Changing a nanobody against a Bradyrhizobium thioesterase domain-containing protein

The target, a thioesterase domain-containing protein from an unclassified Bradyrhizobium, is represented by this sequence: MARQIRRSSLEGAGNKKHPDPSSQGWMIRPGKISTLVGPFWERRVGGNVQIGIVCDPRHDNGKGKMHGGLLMTLADMGMGAVIRSTGDDVQCVTVQLDVAFLQAVDIGDFVTTECHIQHRTSGTIFVSGTLKTGEKAVASAQGVFKSLANVGLAWQGG

The binder is a nanobody of 118 residues, with this starting sequence: QVQLVETGGGLVQPGGSLKLSCAASGSVSSIESMGWYRQAPGKQRELVATMMGDGTIYSEDSVKGRFTISRDNAKNTVYLQMNSLKPEDTAVYYCNALKTSRYVEQYWGQGTQVTVSS

A model of the two together, with the target as the first chain:
Amino acid sequence: MARQIRRSSLEGAGNKKHPDPSSQGWMIRPGKISTLVGPFWERRVGGNVQIGIVCDPRHDNGKGKMHGGLLMTLADMGMGAVIRSTGDDVQCVTVQLDVAFLQAVDIGDFVTTECHIQHRTSGTIFVSGTLKTGEKAVASAQGVFKSLANVGLAWQGG
Amino acid sequence: QVQLVETGGGLVQPGGSLKLSCAASGSVSSIESMGWYRQAPGKQRELVATMMGDGTIYSEDSVKGRFTISRDNAKNTVYLQMNSLKPEDTAVYYCNALKTSRYVEQYWGQGTQVTVSS
């Protein structure tokens, strides 16, 4: 049975409350990685694309905190989403991703991306990003992506 | 590009059952998920259940075990079987389809009213 998103079940016993992403304008993002460790969520704010994920017990790094590798996955998805939002049929692949892990993420936290293209050549795209839960910055990232132009009509990379 | 038509809503007593249907037409081969949201009076629209192309299901915990989402790929149709209905399930139920291009693109049906009351 698939794991379910609970609208109110993320409310902890302590002071921390987390709103249900679907009630806050977020839409489930389709995709195979989303079915494996997701759901991942997508929202547009001021024309910029954000990606989010609720930290659940599957994401535990063995110490009650979100696995750093999943934060890297979230960063990569957020950067890719911003790149693809710049045009129809934009394709790219990750070449390099650097992540600084700033603060831990607790079970129940909703972590979101804010990513920006810093520079773009005909073949290379440089992106920066911040991952946050509420006001808390949890990671800082930089990425280099290769544009897959020039293979246009025939290429189906998926 | 994608049109969604819901059927199956209505009035039912608590404990009753309904089955909602949503048929998709148009550019259906690009749909990556189909599912159901609901909006009760004075509340925000919320996810009820959705099914991805690989069969993975996400559903709200409050309906888990009571509602079942299924599909008929030959008809491009998704169903929501709703059992053990409660007054708090009263809402307009919307079919939703998603595809991803530049963004997650969403398509909505017109909605079908489900009312659970004696």

The site centres on a target loop bearing Met27, Ile28, Arg29 and Pro30. It also takes in helical Ser34 and Thr35, Pro39, the strand residues Glu42, Arg44 and Val49, and the stretch around Ser85. The nanobody meets it with both its framework and its three binding loops, CDR1 to CDR3. Numbering is sequential along each chain and follows no antibody scheme.

All structures and binding effects here are model predictions, and experiments might show something different. Each mutant is made from, and compared with, the best design so far, called the parent sequence.

Following a change of tyrosine 58 to arginine in CDR2, predicted affinity for the target decreases. The tyrosine lies against target Ile28 and Pro39 and hydrogen bonds to the backbone of Ser34. The mutant cannot be placed reliably on the target, so its contacts are unknown, but a flexible, charged chain probably suits this nonpolar patch less well than a ring.

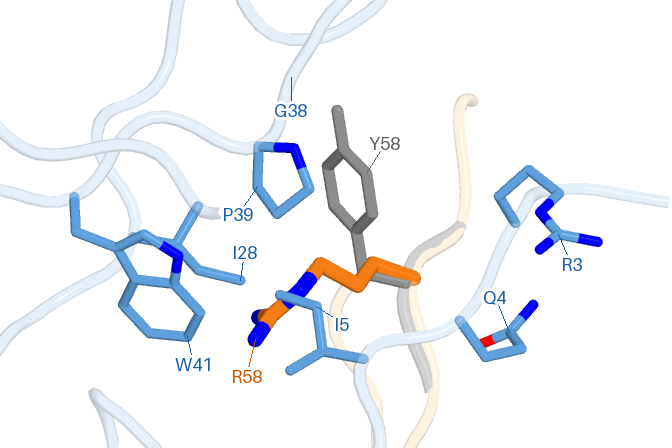
Tyrosine 58 to arginine is overlaid on the parent pose near target Ile28, Pro39 and Trp41, with the old side chain gray, the new one orange and target residues blue. These views use one predicted model apiece and draw its polar contacts as dashes; the discussion ignores those that don't recur across predictions.

What changing leucine 98 to alanine in CDR3 does to predicted binding is improve it. Both side chains touch target Pro30, and binder Asp54 gains a contact with target Thr35. The smaller residue may let the nanobody settle more comfortably against the loop. Ala98 enters the parent sequence.

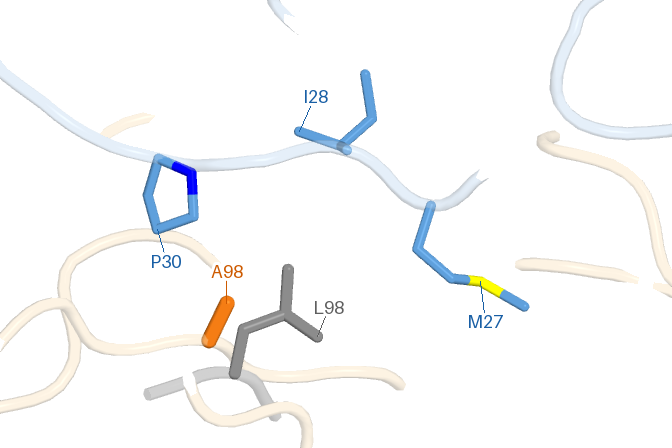
Leucine 98 to alanine is shown beside target Met27, Ile28 and Pro30.

If the binder changes aspartate 54 to alanine in CDR2, the complex is expected to form about as readily. Alanine gives up the hydrogen bond and packing with target Thr35, and contacts shift at binder Met52 and Tyr58. The bond seems to be worth little, perhaps because water can satisfy the same groups. Asp54 stays.

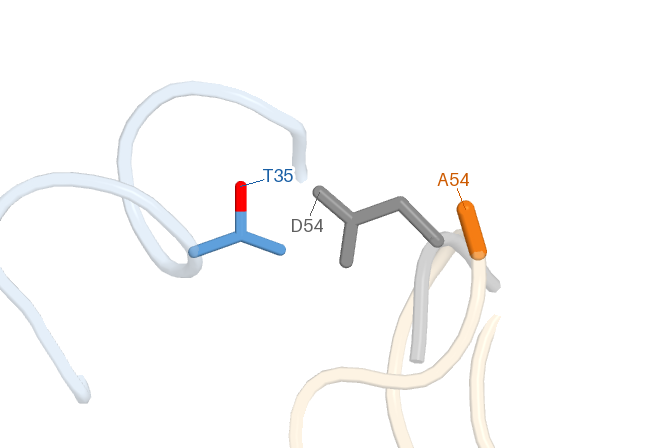
Aspartate 54 to alanine is shown beside target Thr35.

After a change of threonine 100 to isoleucine in CDR3, the binder is predicted to hold on about as tightly as the parent sequence does. Threonine only grazes target Pro30, whereas isoleucine rests against Arg29 and Pro30, and CDR2 picks up contacts near the target's amino terminus. Added contacts need not bring an advantage, and the change is not kept.

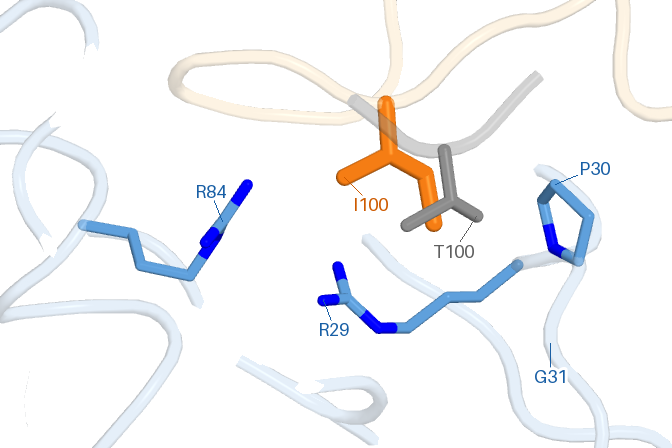
Threonine 100 to isoleucine is shown with target Arg29, Pro30, Gly31 and Arg84.

Following serine 33 to aspartate in CDR1, computed affinity decreases. Serine scarcely reaches target Pro30, while aspartate presses against it. The likely cost is that a carboxylate loses water beside a ring that offers it neither a positive charge nor a hydrogen bond.

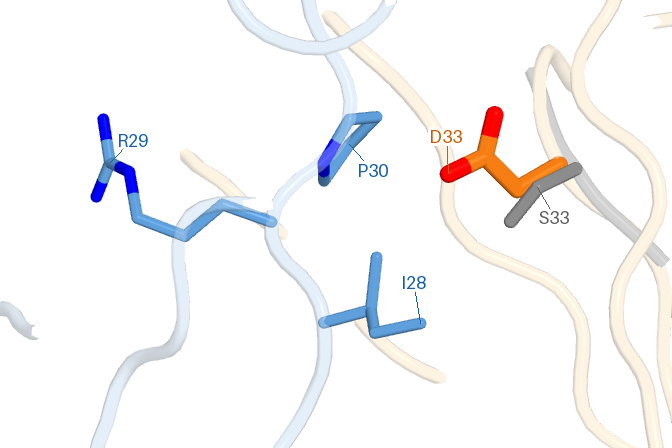
Serine 33 to aspartate is shown with target Ile28, Arg29 and Pro30.

Changing serine 33 to valine does essentially nothing to modelled binding. Valine also just brushes target Pro30. Elsewhere, binder Val104 gains contact with target Met27, and binder Asp54 loses its hydrogen bond. Position 33 appears to accept a small nonpolar group more easily than a negative charge, but the parent sequence stands.

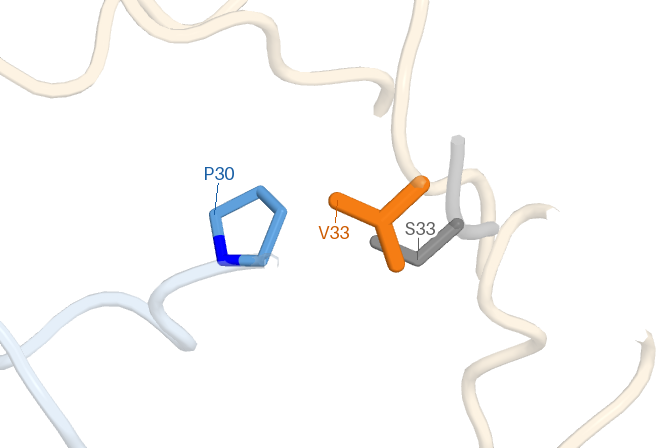
Serine 33 to valine is shown beside target Pro30.

If the binder changes both serine 33 to alanine and, in CDR3, glutamine 106 to methionine, the complex is predicted to form more readily. Position 33 still skims target Pro30, and position 106 still lies on target Met27. Binder Val104 also reaches Met27, while framework Leu47 leaves target Ile28. Methionine is a plausible nonpolar partner for Met27, but either change could be responsible. Both are carried forward.

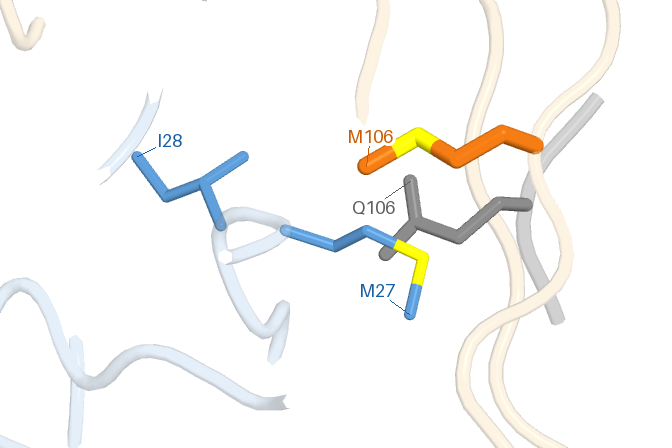
Glutamine 106 to methionine is shown with target Met27 and Ile28.

After methionine 52 to phenylalanine in CDR2, the binder is expected to grip the target more tightly. The ring keeps methionine's contacts with target Ile28, Pro30 and Thr35 and adds Ser34, while binder Tyr58 gains target Trp41. A broad, rigid side chain probably fills this surface better than a flexible one. Phe52 joins the parent sequence.

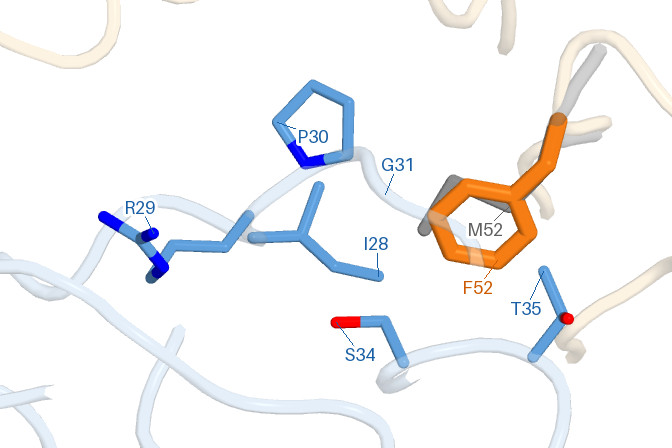
Methionine 52 to phenylalanine is shown among target Ile28, Pro30, Ser34 and Thr35.

Following glutamate 32 to lysine in CDR1 together with tyrosine 103 to arginine in CDR3, predicted affinity falls sharply. Lysine touches target Pro30, as glutamate does. Arginine, however, loses the tyrosine's packing against target Arg44, Val49 and Ser85 and brings a positive charge close to Arg44. Lost packing and repulsion at position 103 are the likelier cause, although the lysine may contribute.

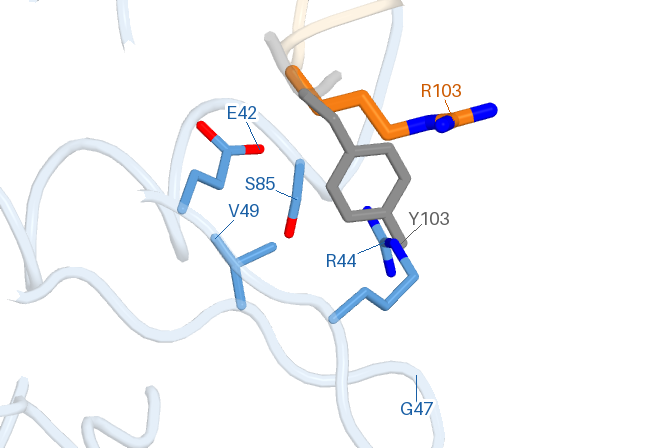
Tyrosine 103 to arginine is shown with target Glu42, Arg44, Val49 and Ser85.

The combined effect of tyrosine 58 to serine and tyrosine 103 to glutamate is to reduce computed binding greatly. In the parent sequence, one ring covers target Ile28, Pro39 and Trp41, and the other Arg44, Val49 and Ser85. No dependable arrangement emerges for the mutant complex. Glutamate could in principle pair with Arg44, but any such attraction apparently cannot offset removing both rings.

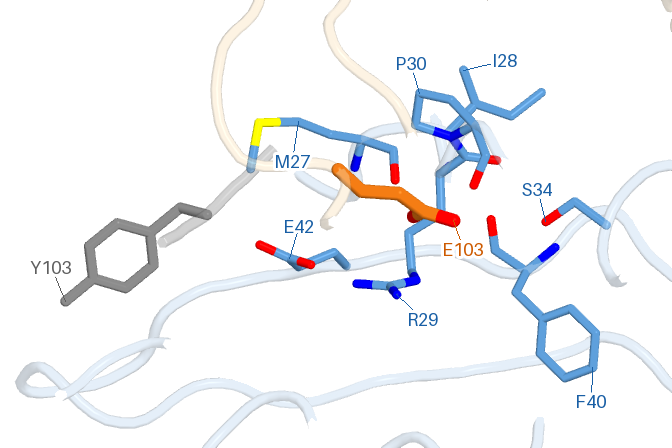
Tyrosine 103 to glutamate is overlaid on the parent pose, with target Met27, Arg29, Pro30 and Glu42 among the residues drawn.

If the binder changes glycine 53 to aspartate in CDR2 and methionine 106 back to glutamine, the modelled complex forms about as readily. Neither residue at 53 makes lasting contact with the target, and either residue at 106 lies against target Met27. This suggests that methionine is not essential, though the two changes could mask each other. The parent sequence is retained.

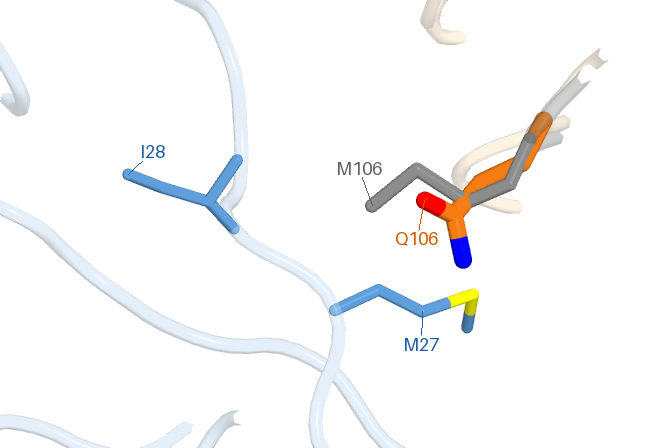
Methionine 106 to glutamine is shown with target Met27 and Ile28.

After phenylalanine 52 to leucine, the binder is predicted to hold the target far more loosely. Leucine keeps target Pro30 but loses Ile28, Ser34 and Thr35. Binder Thr50 now touches Ile28, and binder Tyr58 trades target Trp41 for Ser34 and Gly38, without making up the loss. Nonpolar character alone seems insufficient, since this position also appears to need reach.

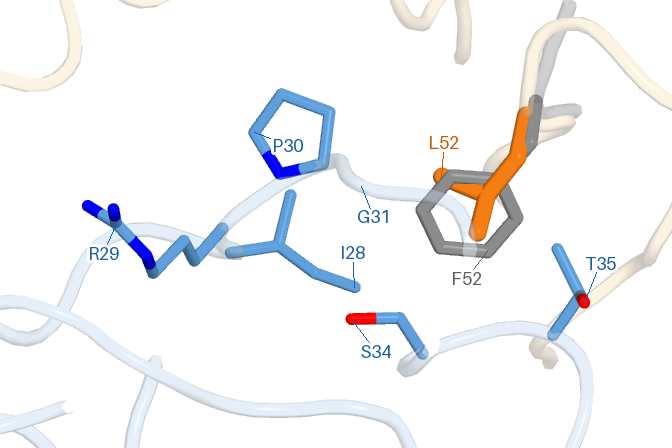
Phenylalanine 52 to leucine is shown among target Ile28, Pro30, Ser34 and Thr35.

Following a change of alanine 98 back to leucine, expected affinity drops steeply. Alanine makes only glancing contact with target Pro30, and the mutant's placement is too uncertain to reveal a cause. Crowding by the larger side chain would fit both this result and the earlier gain from alanine.

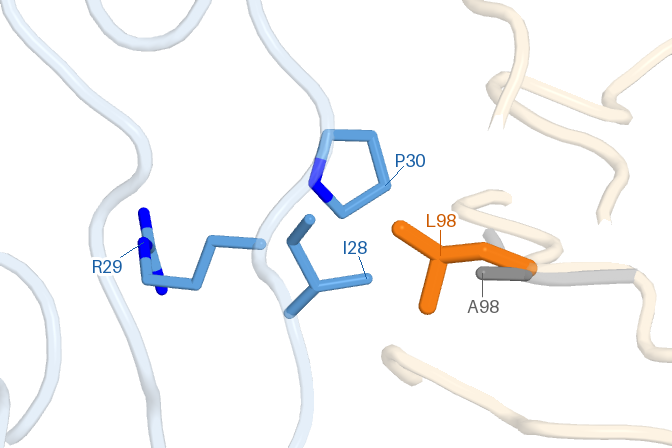
Alanine 98 to leucine is overlaid on the parent pose near target Ile28, Arg29 and Pro30.

What phenylalanine 52 to asparagine does to predicted binding is reduce it severely. Where the ring spans target Ile28, Pro30, Ser34 and Thr35, asparagine merely brushes Pro30 and Gly31. It is probably both too short and too polar for this surface.

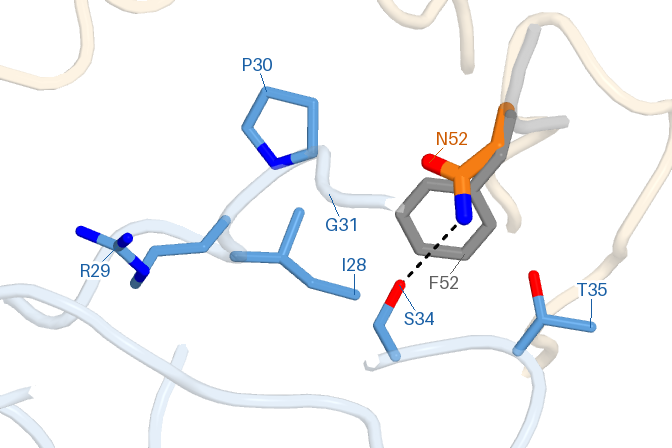
Phenylalanine 52 to asparagine is shown among target Ile28, Pro30, Gly31, Ser34 and Thr35.

If the binder changes phenylalanine 52 to leucine along with lysine 99 to arginine in CDR3, the complex is expected to form much less readily. Leucine again retains only target Pro30, and neither residue at 99 engages the target consistently. The contacts and outcome mirror those of leucine alone, which points to position 52 as the cause.

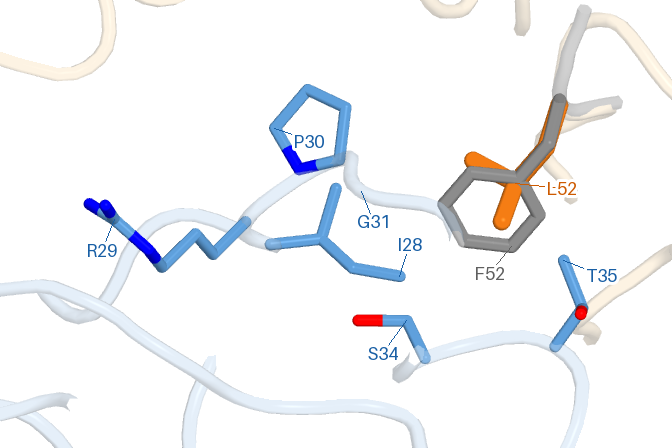
Phenylalanine 52 to leucine in the double mutant is shown among target Ile28, Pro30, Ser34 and Thr35.

The best design overall carries serine 33 to alanine, methionine 52 to phenylalanine, leucine 98 to alanine and glutamine 106 to methionine. It is predicted to bind far better than the starting nanobody, and its interface is modelled with confidence.

Its sequence is: QVQLVETGGGLVQPGGSLKLSCAASGSVSSIEAMGWYRQAPGKQRELVATMFGDGTIYSEDSVKGRFTISRDNAKNTVYLQMNSLKPEDTAVYYCNAAKTSRYVEMYWGQGTQVTVSS

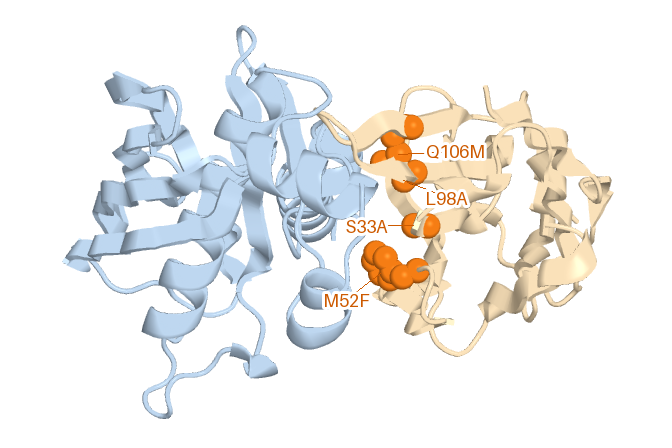
The whole final complex is shown with the target pale blue, the binder pale orange and the side chains that differ from the start as orange spheres.

Against this target, the predictions favor aromatic side chains at binder positions 52, 58 and 103. Phe52 spans target Ile28, Pro30, Ser34 and Thr35, and Tyr58 covers target Ile28, Pro39 and Trp41. Tyr103 lies against target Arg44, Val49 and Ser85, although its evidence comes only from double mutants. Beside target Pro30, they favor alanine at binder position 98 and a small, uncharged residue at 33. Position 106 appears to accept methionine or glutamine against target Met27, and positions 54 and 100 tolerate the changes tried. Binder Arg102, which forms a salt bridge with target Asp88, and binder Leu47 and Val104 also line the interface, but their importance is untested. The predictions argue against leucine's bulk at 98, a shorter or polar side chain at 52, a negative charge at 33, and exchanging either tyrosine for a charged or small polar residue.